The target is an RNA-binding protein from a Planctomycetota bacterium, possibly a single domain of it.

Target sequence: MAGSNEISRRDGLTLAQAVKAAGLAETGGQGKFIIREGQIRVNGVPETKPGAQLKVGDRIAMDGEPEWIVTE

Starting antibody Fv, numbered sequentially along each chain: VH: EVQLVESGGGLVQPGGSLRLSCAASGFTSSEAEMHWVRQAPGKGLEWVAGIFLSSGYTYYADSVKGRFTISADTSKNTAYLQMNSLRAEDTAVYYCAREDMESPDAMAYWGQGTLVTVSS VL: DIQMTQSPSSLSASVGDRVTITCRASQDIVNFLAWYQQKPGKAPKLLISWANSLQSGVPSRFSGSGSGTDFTLTISSLQPEDFATYYCQQEDDLPLTFGQGTKVEIK

Predicted complex (target, then binder):
């Protein structure tokens, strides 16, 4: 595990961008598919919208993977 | 060299049923979505249903939920649309389309369409 | 549901004209937008995905732009084979939805 599983929100962060940044998907297209399938949870709830805007403090999870947290 | 071919369209009475098939050839991966998109005569495109081939997960437009069922048989490289309780407003050309996971991020492959007419 | 509204519904243009078609989403869809071309009696053909990524084999006179809620398809110099109906489609939220179409006709 990396010492910190964090993704900076900066000017804005979509779920698709976060999934790719976290290495849960290799491409944007792959990220779109796994999100639409419901494999990604935001704060414990499946999120199927790839363009969902994330907030600081949001937690992103996928079964079998470390959890990630959105930061500034 | 890739191809999608729809079949099974025809004339059916209101309340009837019809099963559409979409035979795929030339595709080497199950990492894709298959979609049904319909177009009523003289009208625009309307997405109907989708299936993720890898997981079998399905989803539907509200206008067909509970009446239509999308499915796939990967051993036959074929997707299906079972249409029950048909209504006049279901009259359309039905296209199947494929969206590959790796590229592009849209419906890049389409069949020629099959006409479904729901009329007394 | 995300509603997609195209403008104009139809237009008349001459060969060589610059044509611009707009598409507005009822909510922010980032860049999850595709453009399709459809000729009478034929299946739609994908032109652009991710708002501005040209599909292989599509002529460079086609371009897409925009993000968020406002998107544009541009044909820089209209050719005879470009007379068709164009549809935008969002891929951000289920159900997937299309715009109502823009018919491009010869003047």
């Amino acid at each position: 595990m990396a010492g910190s599983n964090e993704i900076s929100r900066r000017d804005g962060l979509t779920l698709a961008q976060a999934v790719k940044a976290a290495g849960l998907a290799e491409t944007g297209g792959q990220g779109k598919f796994i999100i639409r399938e419901g494999q990604i949870r935001v704060n414990g709830v499946p999120e199927t919208k790839p363009g969902a805007q994330l907030k600081v403090g949001d937690r992103i999870a996928m079964d079998g993977e470390p959890e990630w947290i959105v930061t500034e | 060299e890739v191809q999608l071919v729809e079949s099974g369209g025809g004339l059916v009475q209101p309340g009837g049923s019809l099963r559409l098939s979409c035979a795929a050839s030339g595709f080497t991966s199950s990492e894709a979505e298959m979609h049904w998109v319909r177009q009523a005569p003289g009208k625009g495109l309307e997405w109907v249903a989708g299936i993720f081939l890898s997981s079998g997960y399905t989803y539907y437009a509200d206008s067909v939920k509970g009446r239509f069922t999308i499915s796939a048989d990967t051993s036959k490289n074929t997707a299906y649309l079972q249409m029950n309780s048909l209504r006049a407003e279901d009259t359309a050309v039905y296209y199947c389309a494929r969206e590959d996971m790796e590229s592009p991020d849209a419906m890049a492959y389409w069949g020629q369409g099959t006409l479904v007419t729901v009329s007394s | 549901d995300i509603q997609m509204t195209q403008s104009p519904s139809s237009l008349s243009a001459s060969v060589g004209d610059r044509v611009t078609i707009t598409c507005r989403a009822s909510q922010d869809i980032v860049n999850f937008l595709a453009w399709y071309q459809q000729k009478p009696g034929k299946a739609p053909k994908l032109l652009i995905s991710w708002a501005n990524s040209l599909q292989s084999g599509v002529p460079s006179r086609f371009s897409g732009s925009g993000s968020g809620t406002d998107f544009t398809l541009t044909i820089s110099s209209l050719q005879p084979e470009d007379f068709a109906t164009y549809y935008c489609q969002q891929e951000d939220d289920l159900p997937l939805t299309f715009g109502q179409g823009t018919k491009v006709e010869i003047k």

All structures and binding outcomes described here are computed predictions, not measurements.

## Candidate 1: heavy 99, light 93

With heavy E99T + light D93N, the modelled interface deteriorates. In the starting design, heavy Glu99 in CDR-H3 forms salt bridges with Lys32 and Arg36 on a target helix, while light Asp93 in CDR-L3 rests against target Lys49. The candidate has no reliable pose. Removing negative charge beside these basic residues is a plausible cause, though the two substitutions cannot be separated.

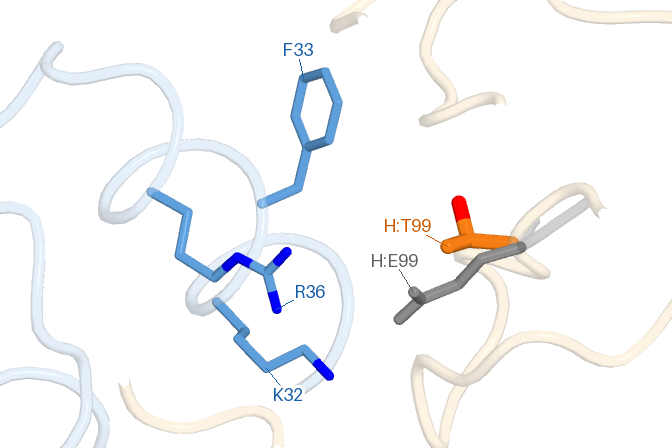
Heavy E99T near target Lys32, Phe33 and Arg36, with the old side chain gray, the new one orange and the target blue. The close-ups each come from a single predicted structure, whose polar contacts are dashed; the description keeps to bonds found in a majority of the models.

## Candidate 2: light 28 and 92

Light D28L + D92I leaves predicted affinity about the same. In CDR-L1, Leu28 swaps a glancing contact with target Lys49 for packing against Thr14. In CDR-L3, Ile92 gives up aspartate's salt bridge to target Lys49 and hydrogen bond to the Gly51 backbone, but lies against Pro50 and Gly51 and hydrogen-bonds to Arg36 through its own backbone. The new contacts may offset the lost ones. The starting design remains the running best.

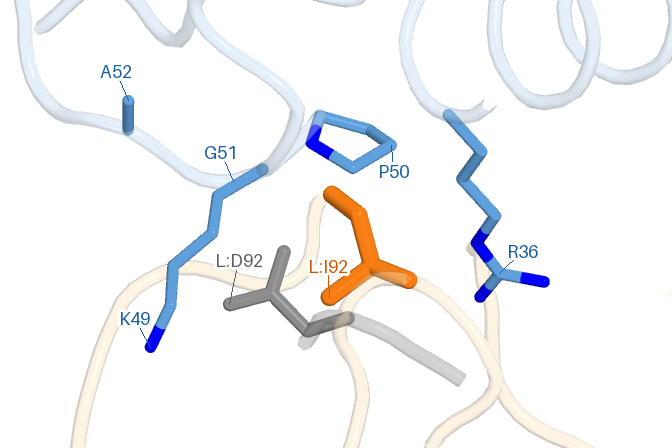
Light D92I with target Arg36, Lys49, Pro50 and Gly51.

## Candidate 3: heavy 101, light 92

Heavy M101P + light D92L brings a large predicted loss. The model cannot place this candidate with confidence. Heavy Met101 normally covers target Gln30 and Phe33, and proline would both shorten its reach and constrain CDR-H3. Leucine cannot supply light Asp92's polar bonds. Either substitution could be responsible.

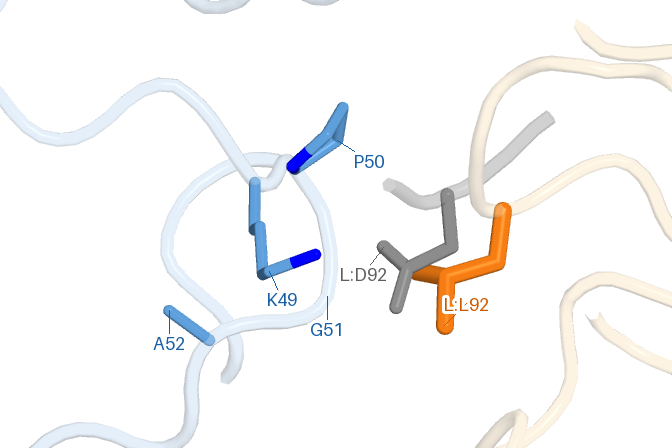
Light D92L beside target Lys49, Pro50 and Gly51.

## Candidate 4: heavy 52

Heavy F52V is predicted to destabilize the complex. The CDR-H2 phenylalanine lies against target Arg36 and Glu37, and with valine no dependable pose emerges. A broad ring can cover the aliphatic stems of these charged residues, which a short branched side chain probably cannot reach.

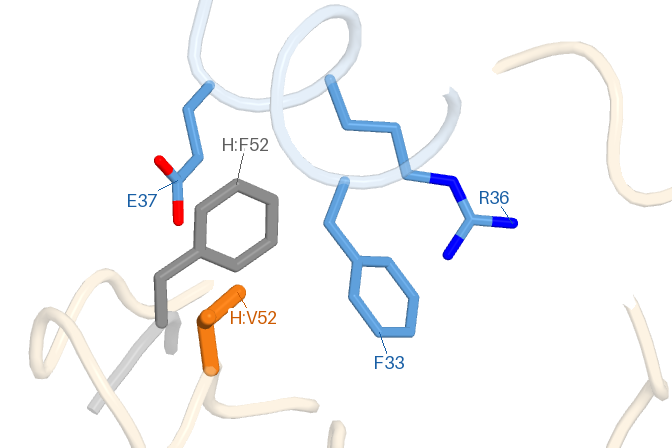
Heavy F52V facing target Phe33, Arg36 and Glu37.

## Candidate 5: light 94

With light L94F, the modelled interface improves greatly, making this the running best. Leucine at this CDR-L3 position has no stable target contact, whereas phenylalanine just grazes target Arg36. Heavy Tyr57 now meets target Glu37, while light Glu91 loses its backbone hydrogen bond to Arg36 and light Asp92 its packing against Lys49. These small shifts hardly explain the size of the gain, though the ring may help seat the neighboring loops.

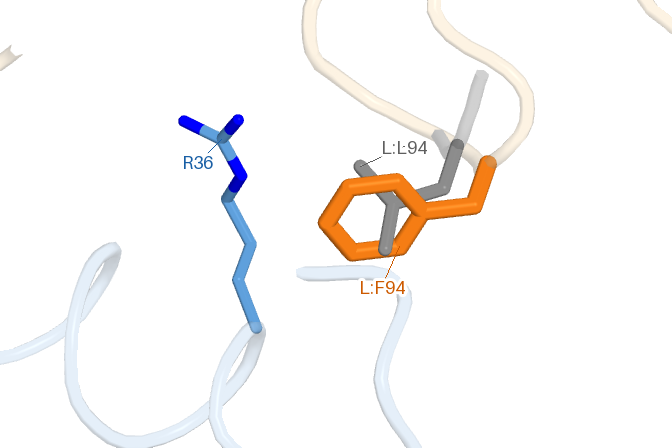
Light L94F next to target Arg36.

## Candidate 6: light 32 and 93

Predicted affinity is much lower with light F32M + D93E. Light Phe32 in CDR-L1 spans target Lys32 on the helix and Pro50 and Gly51 in a loop, but methionine retains only Pro50. Light Glu93 gains a salt bridge to target Lys49, yet the pair is still rejected. Losing the flat ring seems the likelier cause.

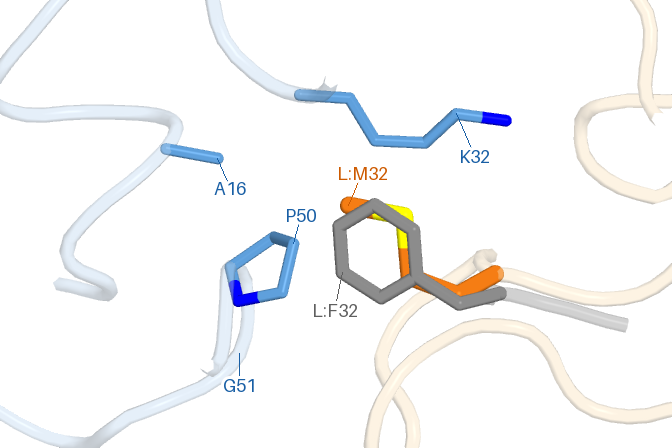
Light F32M among target Ala16, Lys32, Pro50 and Gly51.

## Candidate 7: light 92

Light D92L, now on its own, makes the design far less likely to bind, by the model. No convincing pose is found, and leucine cannot reproduce the bonds to target Lys49 and Gly51. Charge is probably not the whole explanation, since isoleucine is tolerated in candidate 2. Side-chain shape, that candidate's accompanying D28L or the newer light Phe94 could account for the difference.

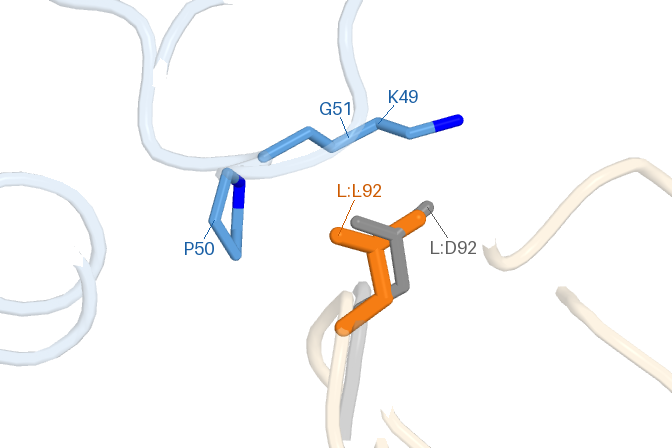
Light D92L laid onto the earlier design's pose, near target Lys49, Pro50 and Gly51.

## Candidate 8: heavy 30 and 31, light 91

Heavy S30D + heavy E31K + light E91D gives a predicted gain, and all three are carried forward. In CDR-H1, position 30 stays clear of the target and position 31 still only brushes Phe33. The shorter light Asp91 in CDR-L3 packs less against target Lys32 but keeps the salt bridges to Lys32 and Arg36. The contacts do not reveal where the gain comes from.

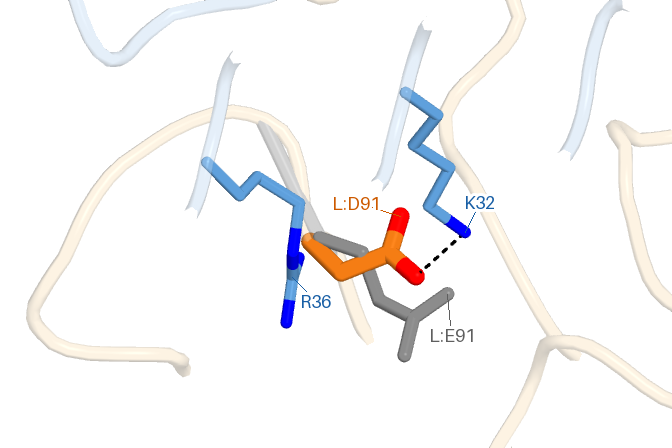
Light E91D with target Lys32 and Arg36.

## Candidate 9: heavy 31 and 55, light 96

The modelled interface deteriorates sharply with heavy K31L + heavy S55W + light L96M. The pose becomes uncertain. Heavy Lys31 and light Leu96 make only marginal contacts in the running best, whereas heavy Ser55 in CDR-H2 sits against target Glu37 and hydrogen-bonds to it. Tryptophan may be too bulky there, although it is not tested alone.

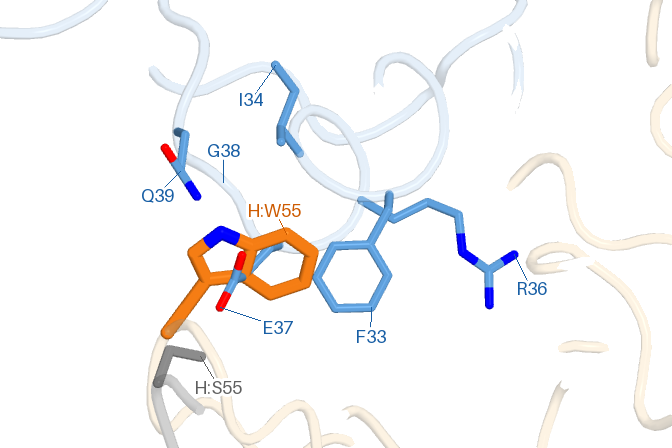
Heavy S55W laid onto the earlier design's pose, near target Phe33, Arg36, Glu37 and Gly38.

## Candidate 10: heavy 57 and 104

Heavy Y57R + P104G is predicted to stabilize the complex and becomes the running best. In CDR-H2, Arg57 replaces tyrosine's packing against target Glu37 with a hydrogen bond to that residue's backbone. In CDR-H3, Gly104 makes a backbone hydrogen bond to target Lys32, where proline had no lasting contact. Glycine's flexibility may permit the closer approach, and either new bond could contribute.

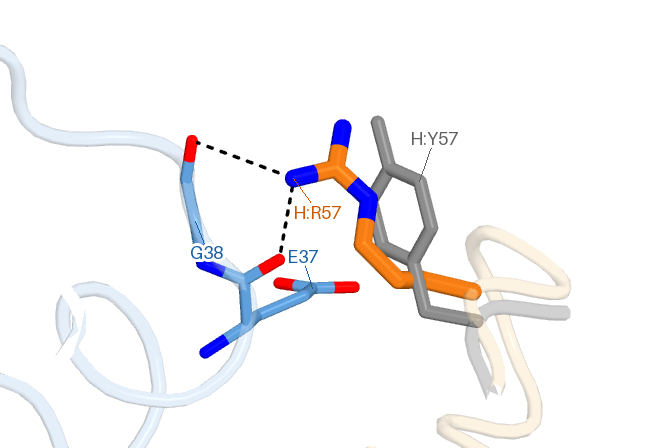
Heavy Y57R beside target Glu37 and Gly38.

## Candidate 11: heavy 33, light 32

Heavy E33I + light F32L produces a large predicted loss. Heavy Ile33 in CDR-H1 still touches target Phe33 but cannot make glutamate's salt bridge to Arg36. Light Leu32 keeps target Lys32 and Pro50 but, like methionine, misses Gly51. Light Asp91 trades a backbone hydrogen bond to Arg36 for a salt bridge, evidently without making up the difference. Both substitutions may hurt.

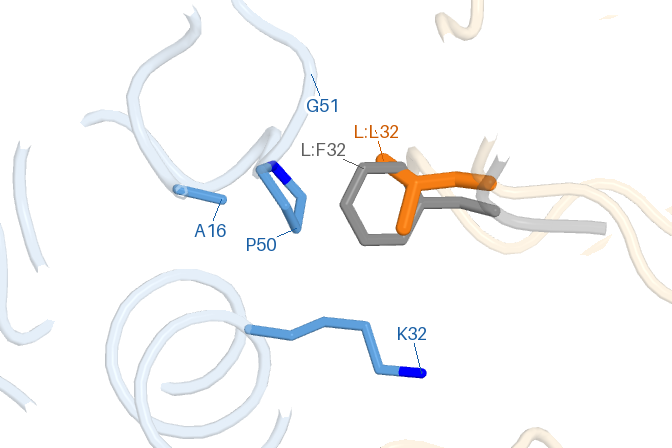
Light F32L among target Ala16, Lys32, Pro50 and Gly51.

## Candidate 12: heavy 31, 55 and 101

With heavy K31M + S55Y + M101Q, predicted affinity is far lower. The model settles on no trustworthy pose. A large ring again replaces the small serine beside target Glu37, and polar glutamine replaces the methionine covering Phe33. Both are plausible liabilities, but Lys31 is also removed, as in candidate 9, so no single cause is established.

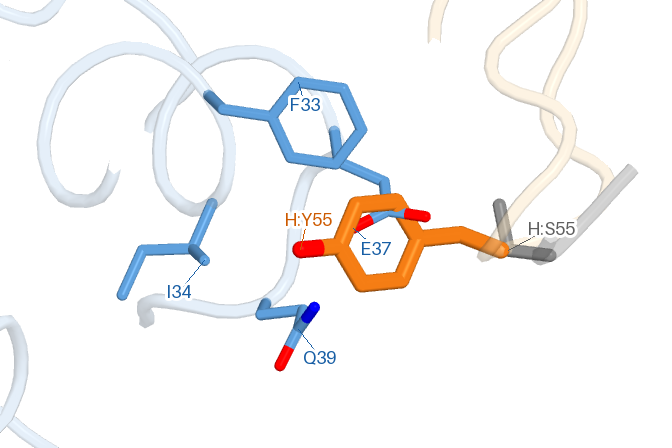
Heavy S55Y laid onto the earlier design's pose, near target Phe33, Ile34, Glu37 and Gln39.

## Candidate 13: heavy 100, light 32

Heavy D100E + light F32Y makes the design more likely to bind, by the model, and both substitutions are kept. Heavy position 100 in CDR-H3 has no persistent target contact before or after. Light Tyr32 preserves the ring's packing against target Lys32, Pro50 and Gly51, with no new hydrogen bond evident. The contacts leave the gain unexplained.

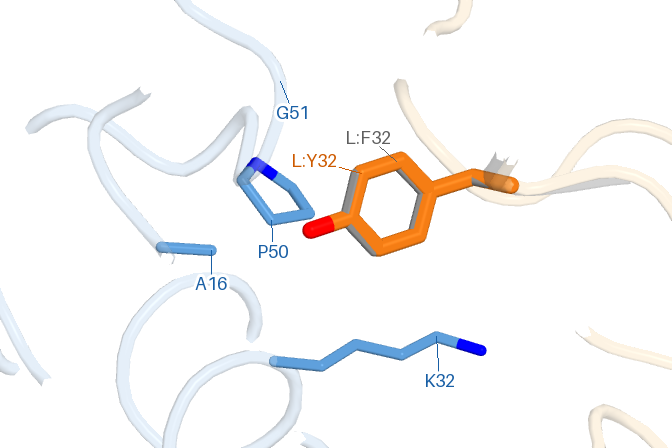
Light F32Y among target Ala16, Lys32, Pro50 and Gly51.

## Candidate 14: light 32

Light Y32S is predicted to destabilize the complex severely. Serine loses tyrosine's contacts with target Lys32, Pro50 and Gly51, and light Asp93 comes away from Lys49. This single substitution shows that a hydroxyl alone is insufficient in the model. Together with the methionine and leucine candidates, it suggests that the aromatic ring is what matters.

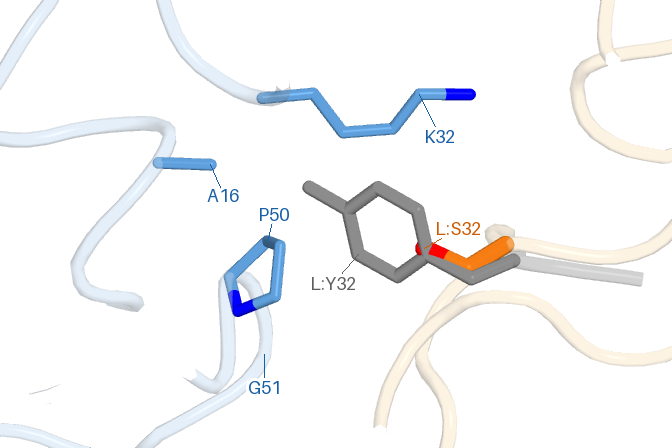
Light Y32S with target Ala16, Lys32, Pro50 and Gly51.

## Candidate 15: heavy 32, light 95

Under heavy A32P + light P95V, the modelled interface deteriorates markedly. Heavy position 32 in CDR-H1 loses a faint contact with target Phe33, and light position 95 in CDR-L3 remains off the target. Elsewhere, new backbone hydrogen bonds appear, but heavy Glu99 loses its salt bridge to target Lys32, heavy Tyr59 its hydrogen bond to the Arg36 backbone, and heavy Ser55 its packing against Glu37. Adding one proline and removing another may reshape the loops.

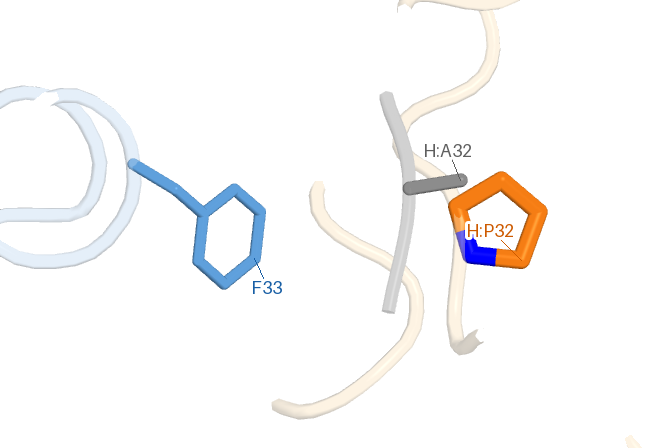
Heavy A32P near target Phe33.

## The resulting design

Candidate 13 is the overall best, with a confidently modelled interface and much higher predicted affinity than the start. It carries heavy S30D + E31K + Y57R + D100E + P104G and light F32Y + E91D + L94F.

Final sequence: VH: EVQLVESGGGLVQPGGSLRLSCAASGFTSDKAEMHWVRQAPGKGLEWVAGIFLSSGRTYYADSVKGRFTISADTSKNTAYLQMNSLRAEDTAVYYCAREEMESGDAMAYWGQGTLVTVSS VL: DIQMTQSPSSLSASVGDRVTITCRASQDIVNYLAWYQQKPGKAPKLLISWANSLQSGVPSRFSGSGSGTDFTLTISSLQPEDFATYYCQQDDDFPLTFGQGTKVEIK

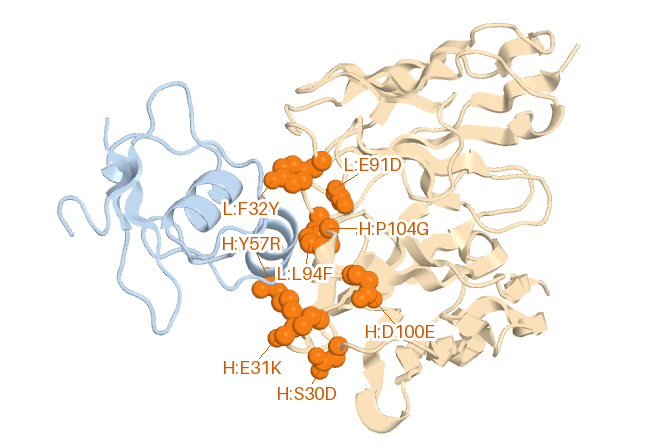
The final complex, with the target pale blue, the binder pale orange and the side chains that differ from the start as orange spheres.

## What the target wants

The predictions favor acidic side chains around the target's helical Lys32 and Arg36. Heavy Glu99 pairs with both, heavy Glu33 with Arg36, and light Asp91 with Lys32. Hydrophobic packing surrounds these charges: heavy Phe52 against target Phe33, Arg36 and Glu37, heavy Met101 against Gln30 and Phe33, light Trp50 against Gly28 and Lys32, and light Phe94 against Arg36.

Near target Glu37, the favored design offers small hydrogen-bonding side chains, heavy Ser54 and Ser55. Heavy Arg57 and Tyr59 bond to the target backbone at Glu37 and Arg36, and heavy Gly104 uses its own backbone to reach Lys32. For the target's Lys49 to Gly51 loop, the predictions favor an aromatic ring at light 32 and aspartate at light 92, although isoleucine there is tolerated in one combination.

The clearest things to avoid, each a predicted loss on its own, are valine at heavy 52, serine at light 32 and leucine at light 92. Combined substitutions also caution against neutralizing heavy Glu33 or Glu99, placing large rings at heavy 55, replacing heavy Met101, using aliphatic side chains at light 32, and introducing proline at heavy 32 or removing it from light 95.